Which residue changes improve a helical minibinder against a bacterial thioredoxin domain-containing protein?

The target is a thioredoxin domain-containing protein from Bacteria; the sequence may be one domain of it.

Target sequence: MGEAMIHEITDENFESEVMDAGTPCIIEFTSDWCVLCKDMVPAFEKVAEELGDKVKFCNVDTGKQRKLGITFAVGSLPYVVYVANGEMTPLFDELVSVDRLRERVQFMLDGGEVATTRPVNLAHLHR

Starting binder, 65 residues: MSEREARRELWWDLLMQYNNLRHQLRNLLRSGRGTEDRIERVIEAMEEILERMERVEREEMEAAQ

All the structures here are computed models, and each change in binding is likewise a prediction, not a measurement.

1. The first mutant is L21Y/N27D, with both mutations in the binder's first helix. Leu21 packs against the target's Trp33, while Asn27 only grazes the target's Glu94. The pair is predicted to be strongly harmful, so the starting design stays the best design so far. The model gives no reliable placement for the mutant, so its new contacts can't be read. One plausible factor is charge: Asp27 would put a negative side chain near the negative Glu94. The two mutations aren't separated, so Tyr21 may share the blame.

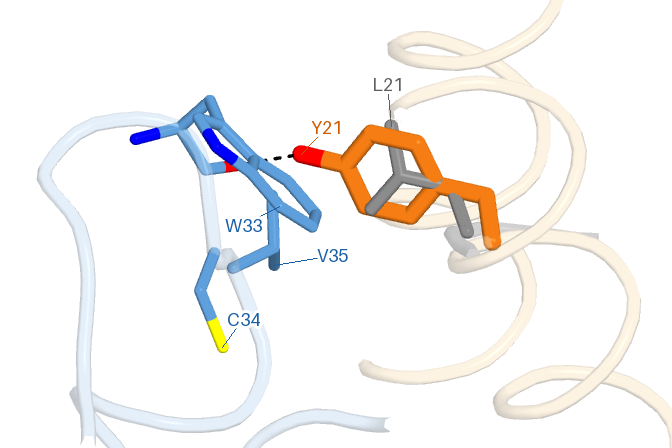
Close-up of L21Y, with the old side chain gray, the new one orange and the target's Trp33, Cys34 and Val35 blue. Only one of the repeated predictions is pictured each time, with dashes for its possible hydrogen bonds; the text counts only contacts that most of the models share.

2. L21W/R38Y goes back to Leu21 and its packing on the target's Trp33, and adds a change in the second helix. There, Arg38 packs on the target's Leu36, Asp39 and Leu95 and forms a salt bridge with Asp39. This mutant is far inferior by the score and is dropped. Again there is no trustworthy pose to inspect. Tyrosine carries no charge to pair with Asp39, which probably counts against R38Y, though L21W could be just as responsible.

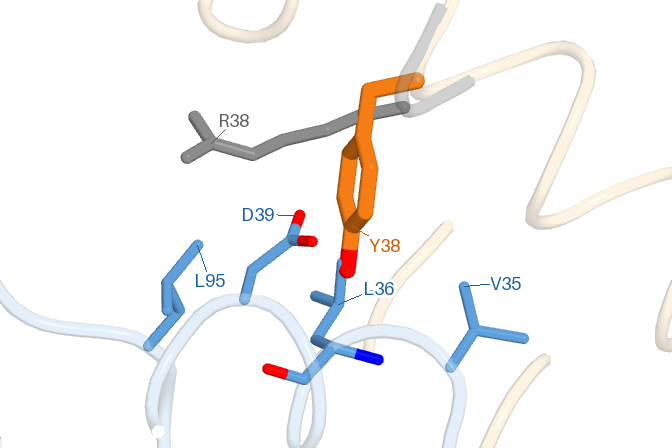
Close-up of R38Y, the mutant laid onto the earlier design's pose, with the target's Val35, Leu36, Asp39 and Leu95.

3. Next comes Q24H/A45H. Gln24, in the first helix, packs on the target's Leu36 and hydrogen-bonds to the backbone of Leu77. Ala45, in the second helix, only just reaches the target's Val35. The calculation heavily disfavors the double mutant, and the starting design is kept. With no dependable pose, the contacts offer no explanation, and the result can't be assigned to either histidine.

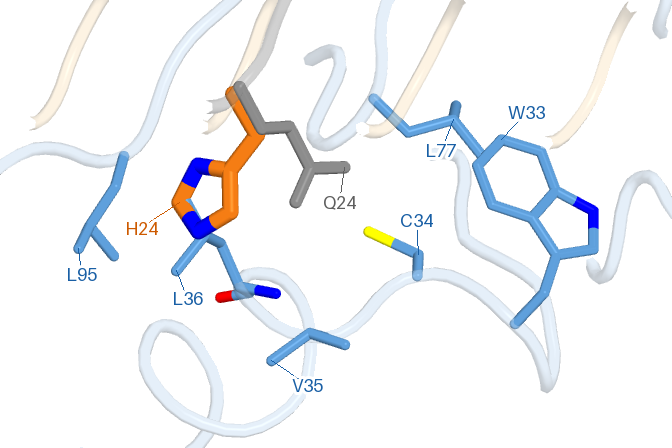
Close-up of Q24H, the mutant laid onto the earlier design's pose, with the target's Trp33, Cys34, Val35, Leu36, Leu77 and Leu95.

4. M16W/R33K pairs a first-helix position with one in the loop between the helices. Met16 packs on the target's Trp33; the binder's Arg33 makes only slight contact with the target's Leu95. The mutant is predicted to be neutral, so it isn't carried forward. Trp16 still packs on the target's Trp33 and also reaches Gly75, while Lys33 hydrogen-bonds to the backbone of Leu95. Large, nonpolar side chains at 16 both seem able to cover the target's tryptophan, but the extra contacts bring no predicted gain.

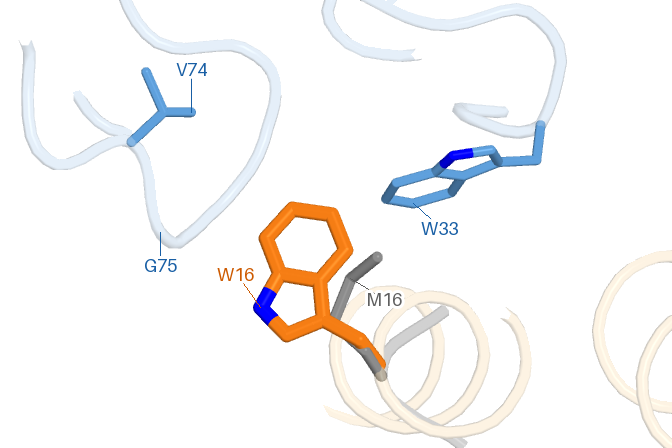
Close-up of M16W, with the target's Trp33, Val74 and Gly75.

5. S31N/R33L works at the end of the first helix and in the loop after it. Ser31 has no lasting contact with the target, and Arg33 still barely meets the target's Leu95. This mutant is predicted to bind far better, and it becomes the best design so far. Asn31 hydrogen-bonds to the side chain of Glu94 and to the backbone of Leu95, Leu33 packs on Leu95 and Val96, and the binder's unchanged Asn27 now packs on Glu94. A likely reason is that a polar side chain meets polar groups while a greasy one meets greasy neighbors. How much each mutation contributes is unknown.

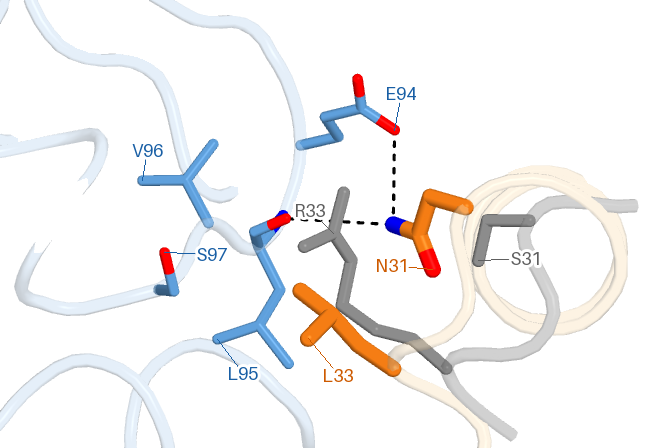
Close-up of R33L and S31N, with the target's Glu94, Leu95, Val96 and Ser97.

6. Built on that design, M16I/R41L changes Met16, which packs on the target's Trp33, and Arg41 in the second helix, which packs on Val35 and forms a salt bridge with Asp39. The outcome is predicted to be severely deleterious, and the mutant is discarded. No reliable pose comes with it. Leucine can't form a salt bridge with Asp39, which may explain part of the loss, but the role of Ile16 remains open.

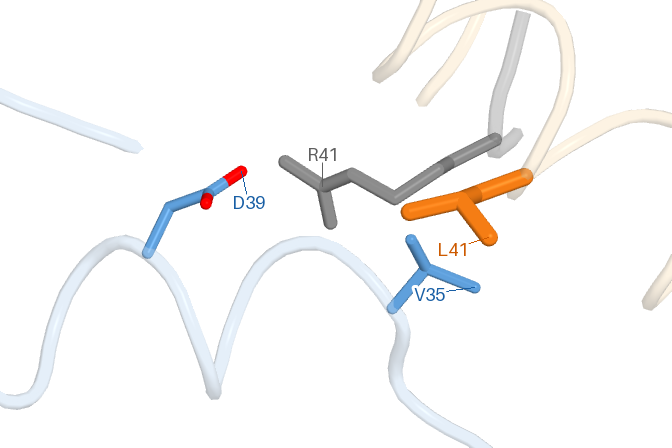
Close-up of R41L, with the target's Val35 and Asp39.

7. Q24Y/N27R alters two first-helix residues. In the best design so far, Gln24 packs on the target's Leu36 and hydrogen-bonds to the backbone of Leu36 and Leu77, and Asn27 packs on Glu94. By the score, the mutant is inferior by a wide margin, and the earlier design stands. The model can't place it with confidence. Arg27 has a charge that could suit Glu94, so charge alone doesn't account for the result; both new side chains are bulkier, and crowding is a possible cause.

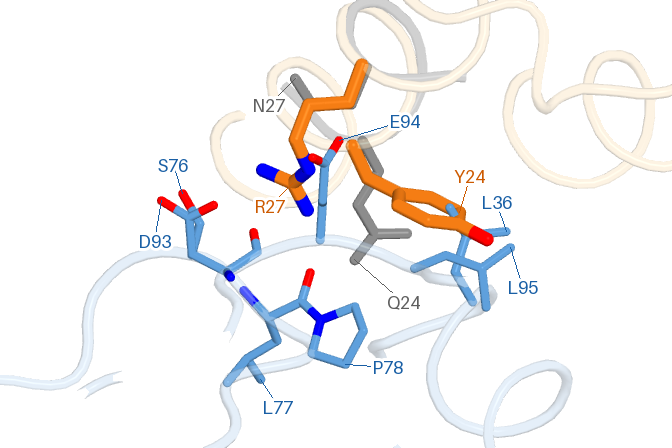
Close-up of Q24Y and N27R, the mutant laid onto the earlier design's pose, with the target's Leu36, Ser76, Leu77, Pro78, Asp93, Glu94 and Leu95.

8. Q24E tests position 24 alone, swapping a neutral side chain for a negative one of similar size. Gln24 has the contacts just described: packing on Leu36 and hydrogen bonds to the backbone of Leu36 and Leu77. The single mutation is predicted to be very harmful, and Gln24 is retained. Glu24 keeps its packing and its bond at Leu36 but loses the one at Leu77, and the binder's Leu21 no longer packs on Val35. The added negative charge probably suits this surface poorly, since the target already has acidic residues nearby.

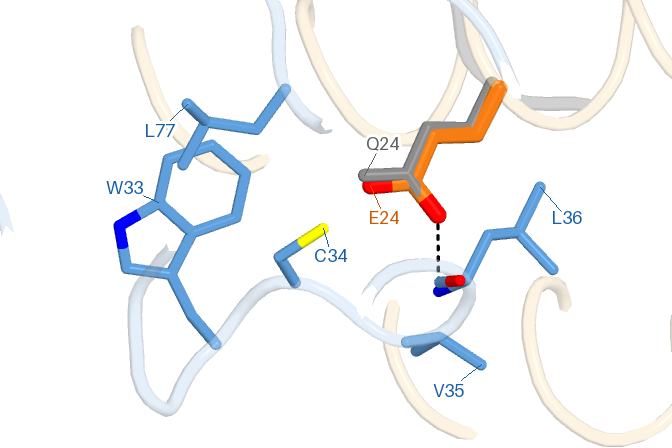
Close-up of Q24E, with the target's Trp33, Cys34, Val35, Leu36 and Leu77.

9. Q24E/R41H combines that same mutation with a change at Arg41, which packs on the target's Val35 and pairs with Asp39. The calculation strongly disfavors this one as well, and nothing is carried forward. There is no dependable pose. Because Q24E is predicted to be very harmful by itself, this mutant says little about how well histidine would do at 41.

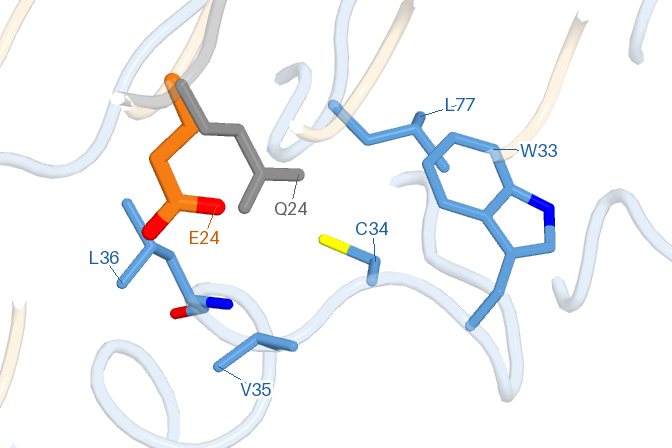
Close-up of Q24E, the mutant laid onto the earlier design's pose, with the target's Trp33, Cys34, Val35, Leu36 and Leu77.

10. R30K is a single mutation in the first helix, where Arg30 forms a salt bridge with the target's Glu94. It is predicted to be harmless but no improvement, so Arg30 stays. Lys30 keeps the positive charge yet makes no lasting contact with the target. The salt bridge at this position therefore seems to add little to predicted binding.

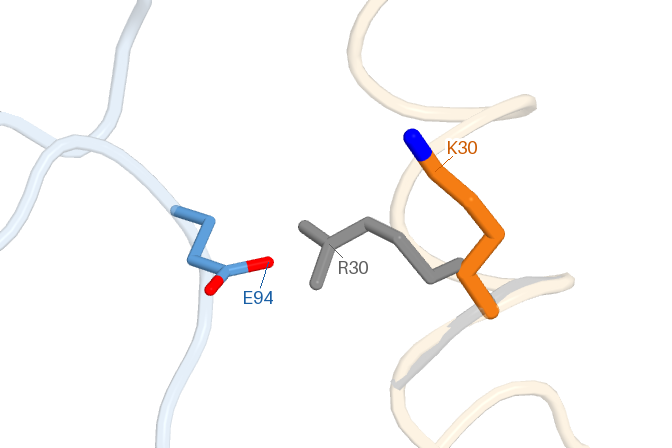
Close-up of R30K, with the target's Glu94.

11. Q17A/Q24L trims one glutamine and makes another nonpolar. Gln17 packs on the target's Trp33; Gln24 packs on Leu36 and hydrogen-bonds to the backbone of Leu36 and Leu77. The mutant is predicted to bind much worse and is rejected. Ala17 has no steady contact, and Leu24 keeps only the packing on Leu36. Met16, Asn20 and Leu21 of the binder all lose their packing on Trp33, despite new contacts from Asn20 to Gly75, His23 to Asp93 and Arg41 to the backbone of Val35. Leucine can't replace glutamine's side-chain hydrogen bonds, a likely part of the problem, but Q17A may contribute too.

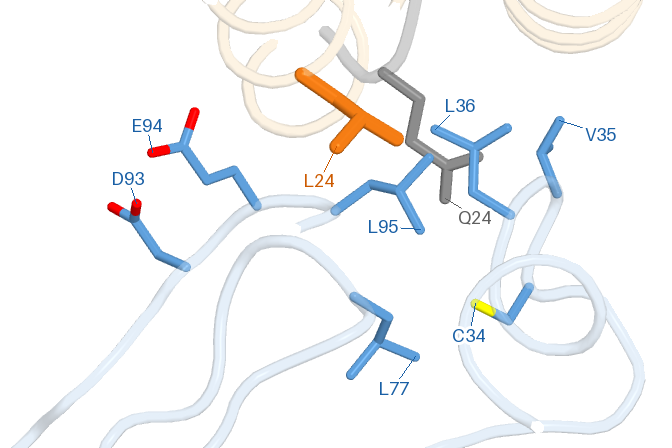
Close-up of Q24L, with the target's Cys34, Val35, Leu36, Leu77, Asp93, Glu94 and Leu95.

12. N31K/R41K places lysine at two positions. Asn31 hydrogen-bonds to Glu94 and to the backbone of Leu95, while Arg41 packs on Val35 and forms a salt bridge with Asp39. This proves far inferior by the score, leaving the best design so far unchanged. The pose is unreliable, so the contacts don't show why. Lysine keeps the positive charge at 41, so loss of charge can't be the explanation there, and neither mutation is isolated.

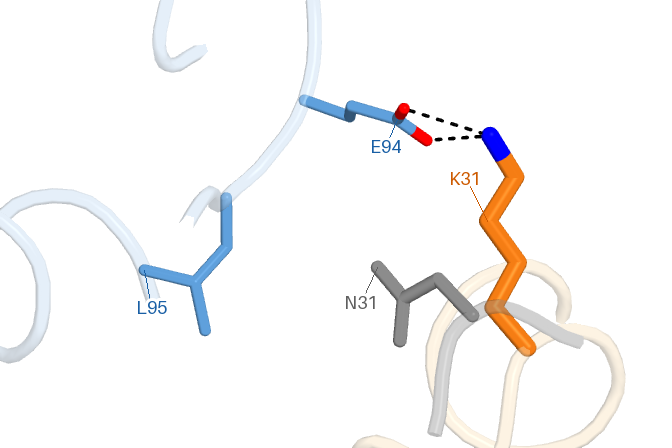
Close-up of N31K, with the target's Glu94 and Leu95.

13. N20R puts a long, charged side chain in the first helix where Asn20 packs on the target's Trp33 and Ser76. The mutation is predicted to be highly deleterious, and Asn20 is kept. Arg20 packs on Gly75 instead, and Met16, Gln17 and Leu21 all lose their packing on Trp33. Arg41 gains a hydrogen bond to the backbone of Val35, which evidently doesn't compensate. Arginine is probably too large for the spot asparagine fills.

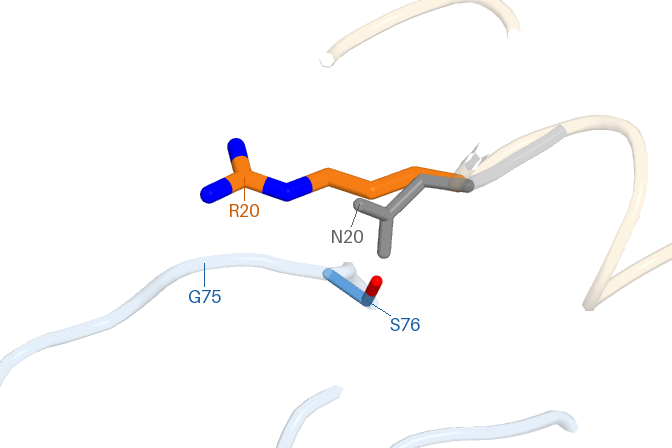
Close-up of N20R, the old binder laid onto the new pose, with the target's Gly75 and Ser76.

14. L21Q/R30Y changes Leu21, which packs on the target's Trp33 and Val35, and Arg30, which pairs with Glu94. The double mutant is predicted to be neutral and isn't adopted. Gln21 hydrogen-bonds to the backbone of Trp33, Tyr30 finds no steady contact, and the binder's Gln24 gains a hydrogen bond to the backbone of Asp93. The new polar contacts may offset the lost packing and salt bridge.

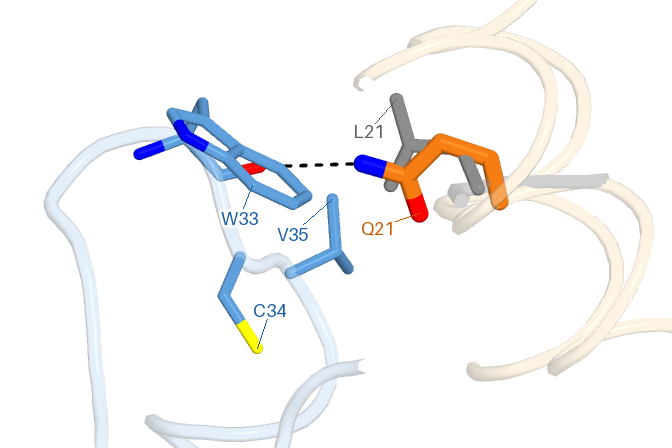
Close-up of L21Q, with the target's Trp33, Cys34 and Val35.

15. N27S shortens a polar side chain in the first helix; Asn27 packs on the target's Glu94. Alone, this mutation is predicted to be beneficial, and the mutant becomes the best design so far. Ser27 makes only faint contact with Leu36 and Glu94, so the listed contacts don't explain the gain. A smaller side chain may simply sit more easily here.

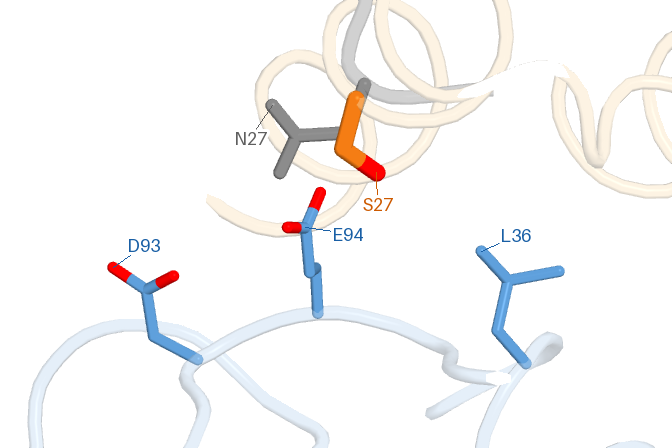
Close-up of N27S, with the target's Leu36, Asp93 and Glu94.

16. L33I exchanges one nonpolar side chain for another of equal size but different branching. In the loop, the binder's Leu33 packs on the target's Leu95 and Val96. The mutation is disfavored by the calculation, and Leu33 remains. Ile33 packs on the same two residues, so the contacts don't account for the drop; side-chain shape may matter.

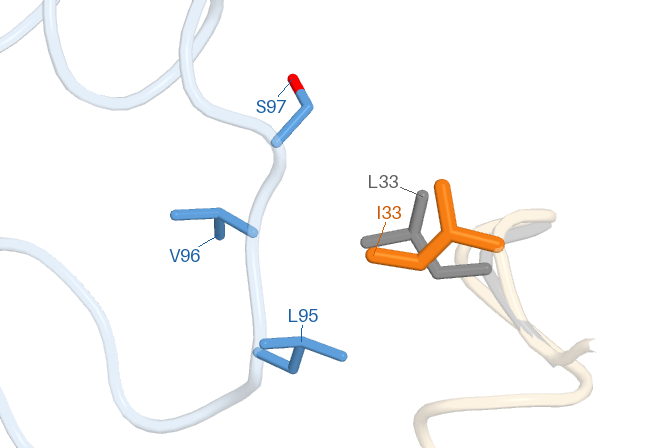
Close-up of L33I, with the target's Leu95, Val96 and Ser97.

17. N20A removes most of the side chain at Asn20, which packs on the target's Trp33 and Ser76 and hydrogen-bonds to the backbone of Gly75 and Leu77. The mutant is predicted to bind worse, so asparagine stays. Ala20 still packs on Trp33, but the other contacts are gone. Alanine's side chain can't hydrogen-bond, which probably explains the loss.

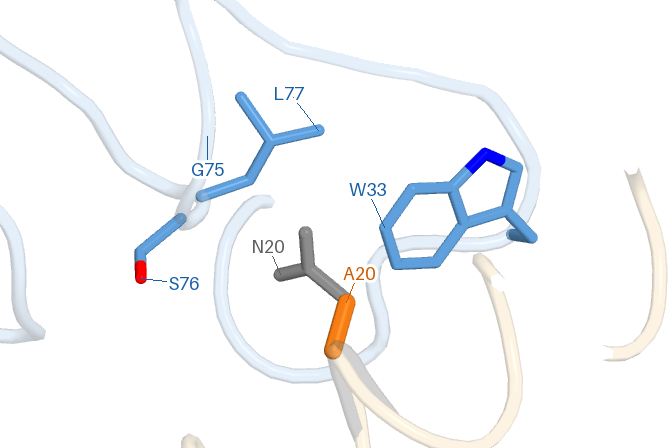
Close-up of N20A, with the target's Trp33, Gly75, Ser76 and Leu77.

The overall best is the design from mutant 15, which carries S31N, R33L and N27S and is predicted to bind far better than the starting binder: MSEREARRELWWDLLMQYNNLRHQLRSLLRNGLGTEDRIERVIEAMEEILERMERVEREEMEAAQ

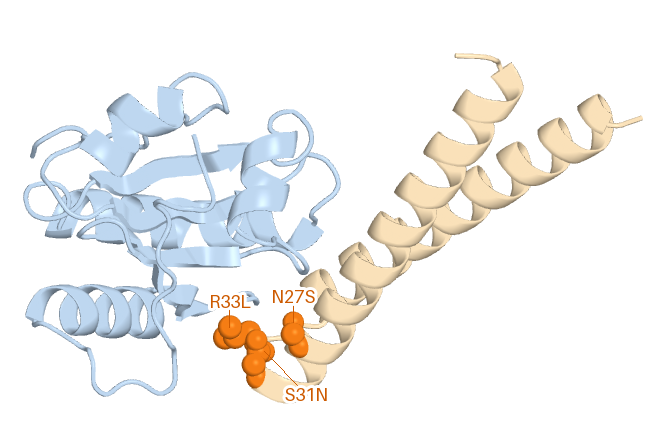
The whole final complex, with the target pale blue, the binder pale orange and the side chains that differ from the start as orange spheres.

So what does this target want from a binder? The predictions favor a first helix that covers the target's Trp33 and also offers neutral polar side chains to nearby backbone. Position 20 is the clearest case: asparagine beats both alanine and arginine in single mutants. At 24, keep glutamine; glutamate does badly alone, and histidine, tyrosine and leucine all appear in losing pairs. Position 16 wants a large nonpolar side chain, with methionine and tryptophan both plausible. Position 21 is less settled: leucine serves well, glutamine is tolerated in one pair, and the aromatic replacements appear only in pairs that fail.

Near the target's Glu94 and Leu95, the predictions favor a small polar residue at 27, with serine ahead of asparagine, and leucine at 33, ahead of isoleucine. Asparagine at 31 looks useful, but it arrives together with R33L, so its own share is unknown. Arg30 appears replaceable. In the second helix, keeping Arg38 and Arg41 opposite Asp39 is the cautious choice, though every mutation there was tried alongside another.

Avoid adding negative charge at 24, or bulk at 20. Whether any of these designs really binds remains unknown.